# Fitting a nanobody to the helices and loops of KstR2

A surface that mixes hydrophobic side chains, charges and exposed backbone asks a binder to cover nonpolar patches without stranding the polar groups beside them. The site on the HTH-type transcriptional repressor KstR2, from Pseudomonadota, posed this problem across several helices and a proline-rich loop. All structures and binding outcomes here were computed, not measured.

Target sequence: MSDVVSVPDRKSFSKKAPDVRRQELIDATFRCLCDRGVFETSVRTIASEAGLSLGMVRHHFNSKDELLAATYRNMSERLKEQTQELLARTPPDSMSQLVAFINAGLQPPLLDRNYVRIRFLFFELTHTNKVVKRVHEEIYARFEQQLLALVTAVARDHGSKADCRMVTRTITTYLKGIWAEWTLSSDDFEPRELLAQMMSFWLGMLAPDVVPAQMPIDRPAGVDKRVTAGSKRKPAAKKAAAPSRRTRTASPA

Starting nanobody: QVQLVESGGGSVQAGGSLRLSCAASGKDFVILYAGWFRQAPGKEREGVAALNVGSGKTYYADSVKGRFTVSLDNAKNTVYLQMNSLKPEDTALYYCAALIIVLEKDGVVKLYYYWGQGTQVTVSA

Here is the predicted structure of the unmutated complex.
């Protein structure tokens, strides 16, 4: 905790609505898990961390298990929000959307050793906490459904006969492996670089027939405009070879 | 950012060989597809050879099958075109092109088509 600045700020006491109190308890729970682990985290230590009474904690949550489950759900909502923001900034073609979706959980602020370690803590808790298990199943089903839809869209758009369910499974399995390596390895492991190396294999199965004959030919040397991957044939937004229209993208954004 | 630099062009007699290279430079990128195109004077640009890195599939124009080989050296981020048994009709300006993923630090992923400047190949009878 002391070395992590990405966790939510500690909040001063407030006489605010119940939603604010619930969020304060959730944030305090995350901090306690980072600092103390699950065995040394109790309703009492969470109350102290939040600056709230035990009575206030019991008012909002019936048990430590419910508070843990709410904390896990909150982590999932943060990933969902980060993913949505990234997809909104990403070109709408299926390949760009898939690549952005896969990459979304491997960047700041969520690419943080404590955040990833706490995610694995919740994986373990699914064996003994039924509410955490239900939250986990909901998160995982939604993630896999969305990933499969994106994988299938790329395969369809590019005429691939790949087994999209198998490709989806390899992606989800590989991401868990990257997370595990992130938490176990020394400081020089870079998860985004490893993911990038695997993307060529997945995209190669899903878009095997990108035809070079349709590649854009009107671009400046060494620095290229963003284009729809593999399928862009008439870039309506690209200007004729007028050099002045290129000033916005003289360096890649 | 990412740049493609071709080399290895030149003049050779019919039946000879040349090896073209296309070095990709920059950071935090992965090559998905790489290919070679050519354009002879007065003719349309045509695809010569291409490689899908992930699938390992290759493409060759019928006119070059059996004579040309495309490959990638991942350690050097360099795409090669080995041209054997060259014919005068292979004379052209040869271009390297690639589809590349660029991973920005803010999490944005960008897919680009990059083209090199071209390198001249001249095959004399």
């Amino acid at each position: 905790m002391s070395d992590v600045v990405s966790v939510p700020d500690r909040k001063s006491f407030s006489k605010k609505a119940p939603d604010v109190r619930r969020q304060e308890l959730i944030d305090a729970t995350f901090r306690c898990l980072c600092d103390r682990g699950v065995f040394e985290t109790s309703v009492r230590t969470i109350a102290s961390e939040a600056g709230l009474s035990l009575g206030m904690v019991r008012h909002h949550f019936n048990s430590k298990d419910e508070l843990l489950a709410a904390t896990y759900r909150n982590m999932s909502e943060r990933l969902k929000e980060q993913t949505q923001e990234l997809l909104a900034r990403t070109p709408p073609d299926s390949m760009s959307q898939l690549v952005a979706f896969i990459n979304a959980g491997l960047q700041p602020p969520l690419l943080d050793r404590n955040y990833v370690r706490i995610r694995f803590l919740f994986f373990e808790l699914t064996h003994t906490n039924k509410v955490v298990k239900r939250v986990h199943e909901e998160i995982y089903a939604r993630f896999e459904q969305q990933l499969l839809a994106l994988v299938t869209a790329v395969a369809r758009d590019h005429g691939s006969k790949a087994d999209c369910r198998m490709v989806t499974r390899t992606i989800t399995t590989y991401l868990k492996g990257i997370w595990a390596e992130w938490t176990l390895s020394s400081d020089d492991f870079e998860p985004r670089e490893l993911l990038a190396q695997m993307m060529s294999f997945w995209l190669g199965m899903l878009a095997p027939d990108v035809v070079p004959a349709q590649m854009p030919i009107d671009r400046p040397a060494g620095v290229d405009k963003r284009v729809t991957a593999g399928s862009k044939r008439k870039p309506a937004a690209k200007k004729a070879a007028a050099p002045s229209r290129r000033t916005r993208t003289a360096s890649p954004a | 950012q990412v740049q493609l630099v071709e080399s290895g062009g030149g003049s050779v007699q019919a039946g000879g060989s040349l090896r073209l290279s296309c070095a990709a430079s920059g950071k935090d990128f992965v090559i998905l597809y790489a290919g070679w195109f050519r354009q002879a004077p007065g003719k349309e640009r045509e695809g010569v050879a291409a490689l899908n890195v992930g699938s390992g599939k290759t493409y060759y124009a019928d006119s070059v099958k059996g004579r040309f080989t495309v490959s990638l050296d991942n350690a050097k981020n360099t795409v090669y075109l080995q041209m054997n048994s060259l014919k005068p009709e292979d004379t052209a300006l040869y271009y390297c092109a690639a589809l590349i993923i660029v991973l920005e630090k803010d999490g944005v992923v960008k897919l680009y088509y990059y083209w090199g400047q071209g390198t001249q190949v001249t095959v004399s009878a």

Each step applied substitutions to the incumbent, the best design up to that point. Numbering runs sequentially along each chain rather than by an antibody scheme.

## Step 1. L32Y+L103I+Y113L

In the starting nanobody, L32 of CDR1 rested against target S200 and L203. In CDR3, L103 grazed target R192 and A196, while Y113 lay on target M215, P216 and V227.

The substitutions were predicted to weaken binding and were dropped. The variant could not be placed reliably, so its contacts offered no explanation.

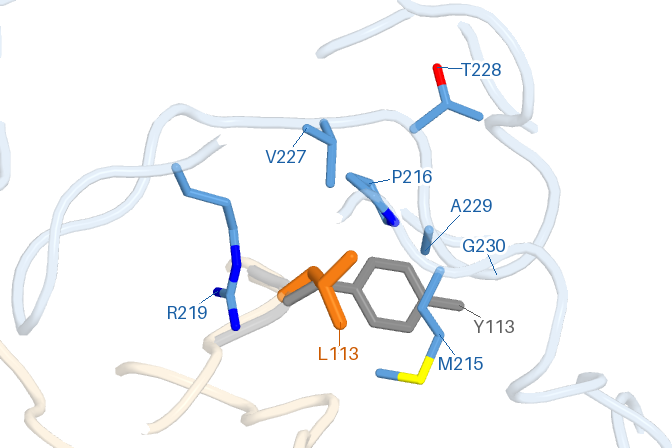
Y113L, overlaid on the earlier pose near target M215, P216 and V227, with the old side chain gray, the new one orange and the target blue. Here and below, any dashes link polar atoms that lie close in one sampled model; the text follows the consensus of the predictions, so the two can differ.

## Step 2. K105R+D106P+L111K

Within CDR3, K105 had no regular partner, D106 formed a salt bridge with target R89, and L111 leaned on target M95 and S96.

This variant came out far behind in the prediction. No dependable pose emerged, but lysine may have suited the methionine contact poorly, or proline may have distorted the loop.

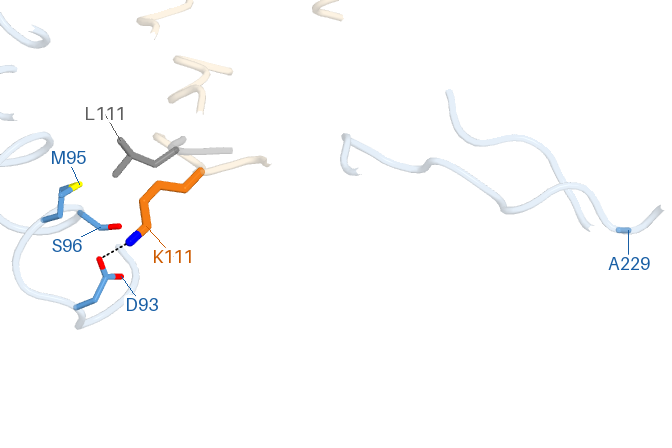
L111K beside target D93, M95 and S96.

## Step 3. A97L+D106E+Y114F

Near the ends of CDR3, A97 brushed target M215 and Y114 touched target D224. Between them, D106 paired with target R89.

The combination was predicted to be neutral, so the incumbent stayed. In a shifted pose, L97 settled against target M215, E106 lacked the salt bridge, and F114 had no lasting contact. Gains and losses may have cancelled, or each may have mattered little.

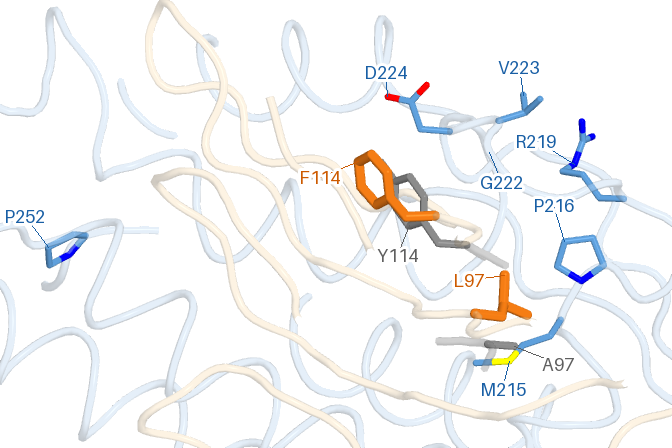
Y114F+A97L with target M215, P216 and D224.

## Step 4. V109I+Y113D

Binder V109 sat against the target's helical V99 and N103, while binder Y113 covered target M215, P216 and V227.

Predicted binding was essentially unchanged, and the starting design remained. With the pose adjusted, the larger I109 also reached target L195, A196 and M199, and D113 lay against target P216 and I217. Placing a carboxylate on nonpolar residues may have offset the broader packing.

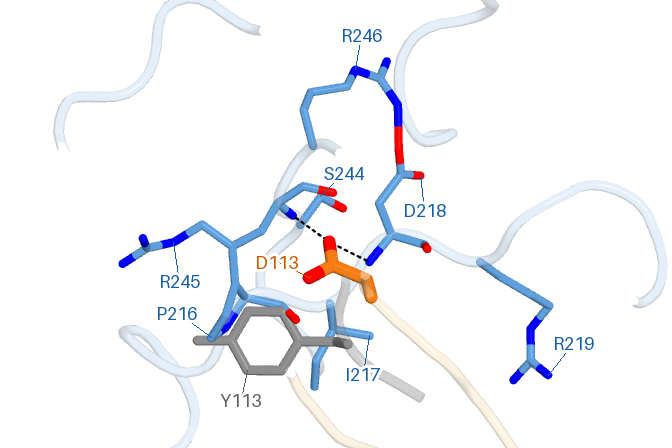
Y113D near target P216, I217 and R219.

## Step 5. I101L+V109I+Y113D

The same pair returned with a substitution at I101, a CDR3 residue that touched target M199.

The trio was predicted to strengthen binding and became the incumbent. The pose moved, and L101 contacted target V99 as well as M199. I109 packed broadly and made a backbone hydrogen bond to target N103, while D113 formed salt bridges with target R219 and R226. Only I101L separated this design from step 4, so it made the difference in this background, perhaps because leucine branches farther from the backbone and fitted the helices better.

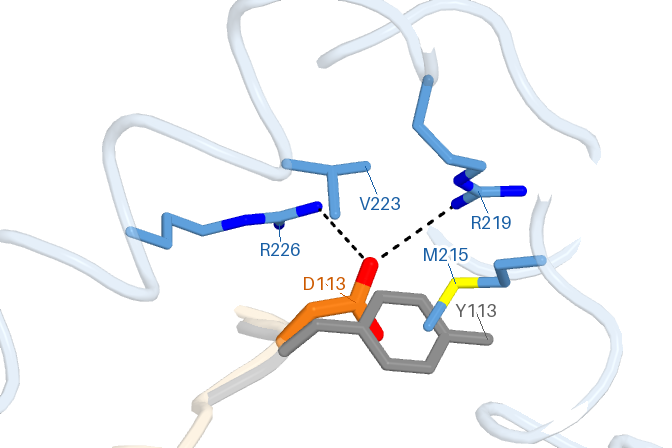
Y113D with target R219 and R226, the old binder overlaid on the new pose.

## Step 6. K57I+I109S+D113V

K57 in CDR2 skimmed target P208 and D209. I109 covered the patch around target V99 and M199, and D113 paired with target R219 and R226.

By the model, this variant was far less likely to bind. It adopted a different pose, with I57 out of steady contact, S109 only glancing off the target and V113 on target M215 and P216. Lost hydrophobic bulk and lost charge pairing could both have contributed.

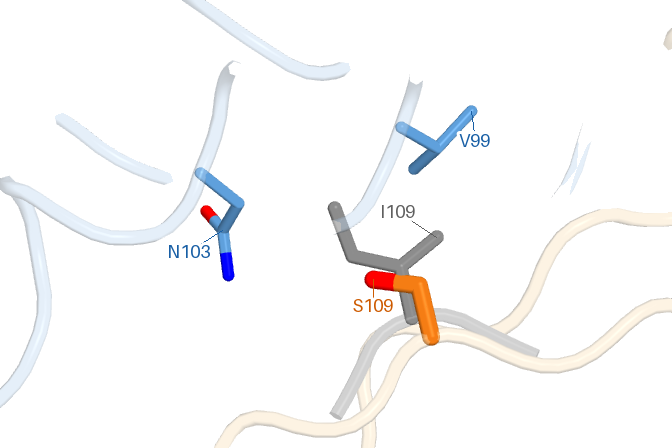
I109S with target V99 and N103, the old binder overlaid on the new pose.

## Step 7. Y33E+L101V+D113W

Y33 in CDR1 rested on target V210, L101 spanned target V99 and M199, and D113 held its arginine partners.

The result was expected to be a weaker binder. E33 still touched target V210, and W113 traded the salt bridges for packing on target M215, P216 and A229. V101 no longer reached target V99, and I109 slipped off target M199. The added loop contacts may not have repaid the looser fit on the helices.

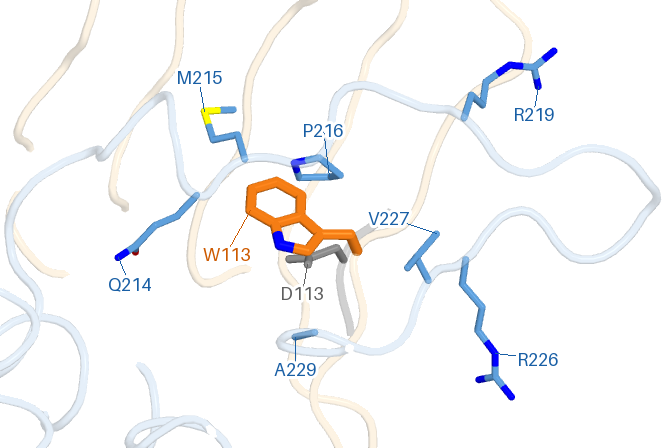
D113W among target M215, P216, V227 and A229.

## Step 8. G26Q+G54K+L103S

G26 in CDR1 made no consistent contact, G54 in CDR2 lightly met target S200, F201 and G204, and L103 lay along target R192 and E193.

These substitutions were predicted to be strongly deleterious. K54 hydrogen-bonded to target S200, but S103 kept only a faint touch on target R192, and binder L32 and N52 lost contacts. The lysine may have crowded the helix, or the missing leucine may have been costly.

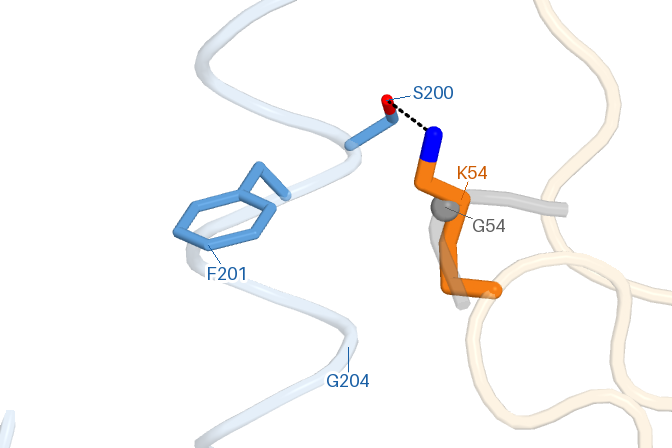
G54K facing target S200, F201 and G204.

## Step 9. Y33S+K110R

Still in the step 5 design, Y33 lay against target V210, and K110 of CDR3 sat near the similarly charged target R89.

This pair came out ahead in the prediction and was carried forward. S33 and binder N52 gained hydrogen bonds to the backbone of target V210, and binder A50 met target V211, although D113 lost its bridge to target R219. Since R110 retained the like-charge contact, a closer approach to the loop permitted by serine seemed the likelier cause, but neither substitution was tested alone.

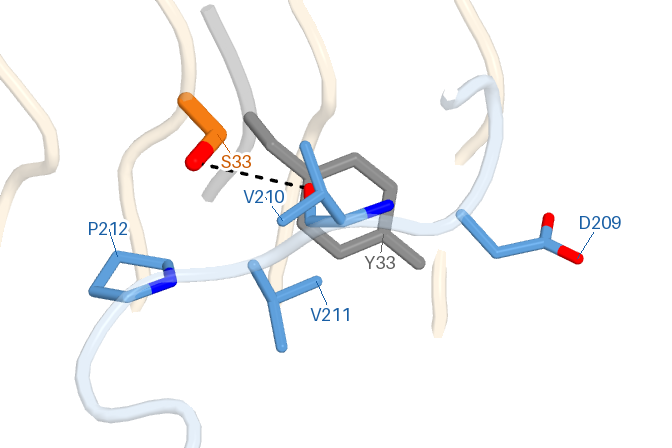
Y33S beside target V210, V211 and P212.

## Step 10. D106N+V108D+Y112K

In CDR3, D106 now only grazed target Q107, V108 touched target L86 and Q107, and Y112 had no stable partner.

The set was predicted to be beneficial, making it the new incumbent. D108 formed a salt bridge with target R89, while N106 and K112 remained largely unengaged. As the pose shifted, framework F37 and R45 reached target Q214, and I109 gave up some contacts. The new charge pair was a plausible contributor, though it was not isolated.

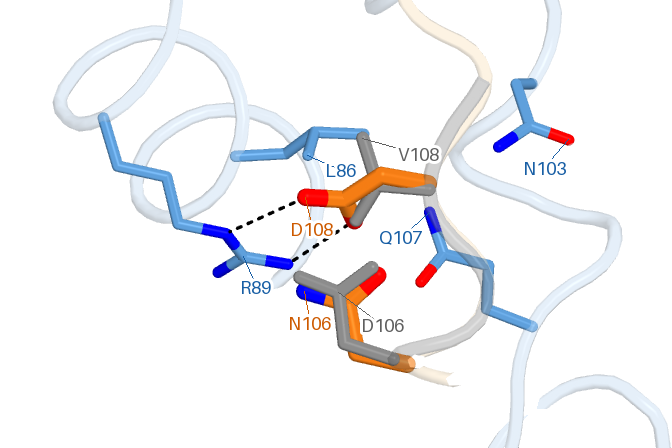
V108D+D106N with target L86, R89 and Q107, the old binder overlaid on the new pose.

## Step 11. N52Y+L99V+L111N

N52 in CDR2 hydrogen-bonded to the backbone of target A207 and V210. Binder L99 brushed target V210 and P212, and L111 covered target M95, S96 and V99.

A much weaker binder was expected from these changes. In a different pose, Y52 lay on the loop without those hydrogen bonds, binder V99 met target P212, and N111 scarcely reached its helix. Losing either the backbone bonds or the leucine packing could have explained the decline.

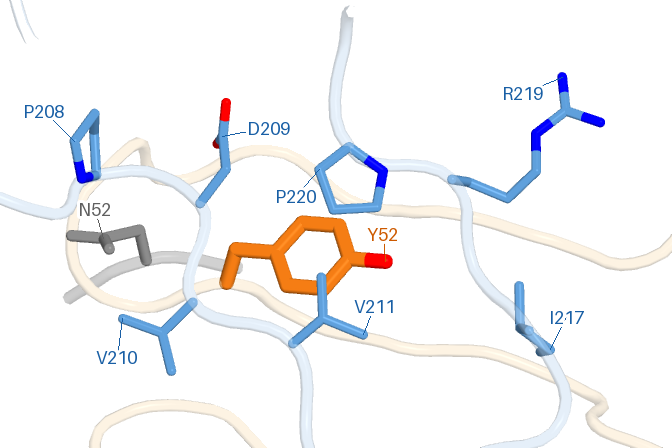
N52Y against target D209, V210 and V211.

## Step 12. I31P+A98G

Both residues were peripheral: I31 in CDR1 just reached target S200, and A98 in CDR3 just reached target P212.

The variant fell behind in the prediction. Those light contacts persisted, but binder R45 lost target Q214, and K57 lost a salt bridge to target D209. Proline restricts a backbone and glycine loosens it, so altered loop shape may have been responsible.

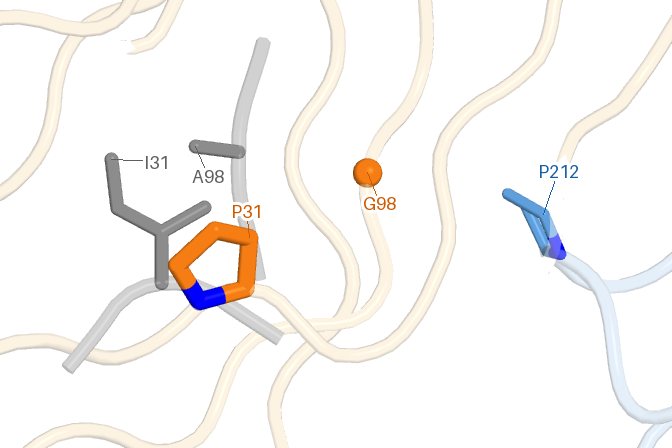
I31P+A98G shown with target P212.

## Step 13. D28Y+N52H+I109Q

D28 in CDR1 had no persistent contact, N52 held the target's loop backbone, and I109 nestled among target V99, N103, R192 and M199.

Binding was predicted to weaken greatly. Y28 gained packing around target R192, but H52 kept only the hydrogen bond to target A207, and Q109 left target M199 and bonded to the backbone of target S96. As in step 6, a polar residue at 109 probably suited the hydrophobic patch poorly, though H52 may have shared the blame.

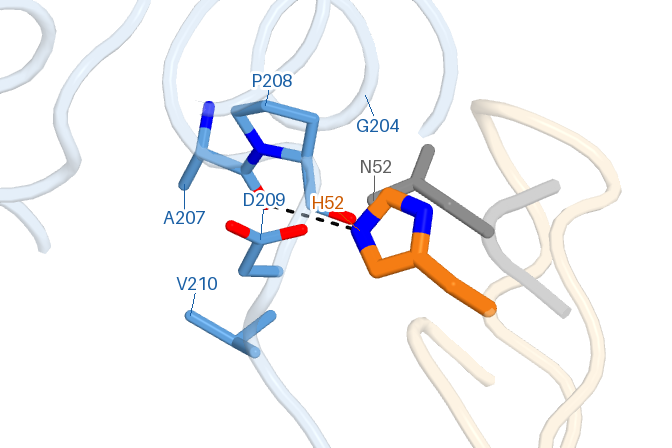
N52H near target A207, P208 and V210.

## Step 14. V30I+S33M+R110Q

V30 in CDR1 touched target A196 and Q197, and S33 lay against target V211 and P212. R110 hydrogen-bonded to the backbone of target R89 despite their like charges.

The model made this design less likely to bind. I30 kept the same partners, Q110 disengaged, and M33 met target V210 and M215 while binder A50 lost target V211. Renewed bulk at 33 may have undone the close approach seen in step 9.

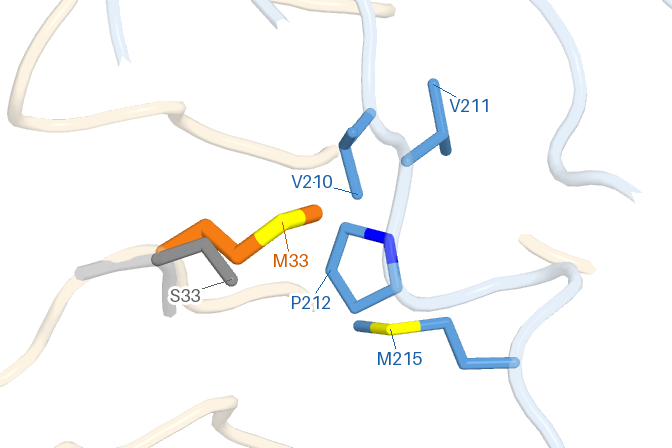
S33M with target V210, V211, P212 and M215.

## Step 15. G54R+S55E+D108K

G54 skimmed the helix around target S200. Its neighbour S55 touched target G204 and hydrogen-bonded to the backbone of target P208, while D108 paired with target R89.

The prediction put this variant far behind the incumbent. R54 bonded to target S200, much as lysine had, but E55 lost the backbone bond, and K108 placed a positive charge beside target R89. Repulsion and crowding were both plausible causes.

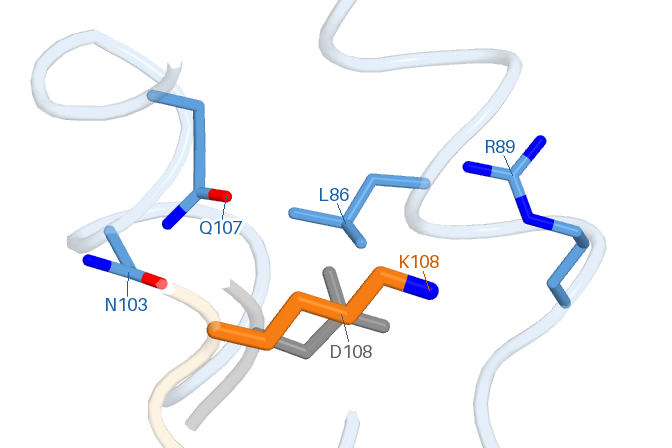
D108K near target L86 and R89.

## The resulting design

The step 10 design was the best overall and was expected to be a far stronger binder than the start. It carried Y33S+I101L+D106N+V108D+V109I+K110R+Y112K+Y113D, and its interface was modelled with confidence.

Final sequence: QVQLVESGGGSVQAGGSLRLSCAASGKDFVILSAGWFRQAPGKEREGVAALNVGSGKTYYADSVKGRFTVSLDNAKNTVYLQMNSLKPEDTALYYCAALILVLEKNGDIRLKDYWGQGTQVTVSA

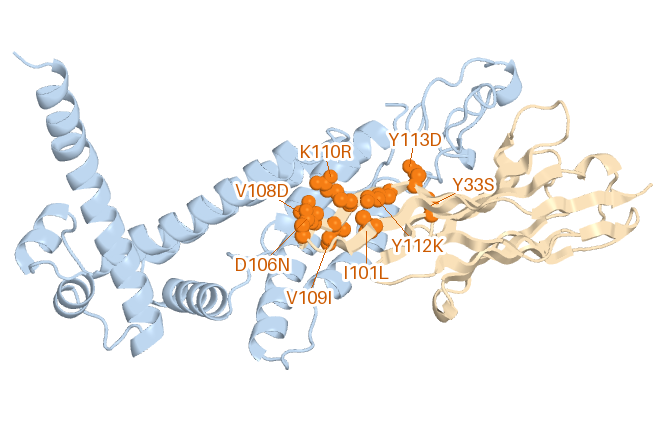
The final complex, with the target pale blue, the binder pale orange and side chains that differ from the start as orange spheres.

## What this target wants from a binder

On the helices, the predictions favored aliphatic CDR3 residues: L101 and I109 against target V99 and M199, and L111 against target M95. Beside them, they favored an acidic residue at 108, facing target R89. In CDR1, V30 and L32 extended the packing from target A196 to L203.

Along the target loop from A207 to P212, they favored compact polar side chains, with binder S33 fitting closely and N52 and S55 bonding to backbone. Binder K57 and Y59 engaged target D209, while D113 and framework F37, R45 and W115 held the stretch from target A213 to P216.

Because substitutions came in groups, the warnings remain inferences. The predictions disfavored polar residues at binder positions 109 and 111, bulk at 33 and 52, long basic residues at 54 and a positive charge at 108. New contacts often failed to improve predicted binding when they came at the expense of helix packing or hydrogen bonds to the loop backbone.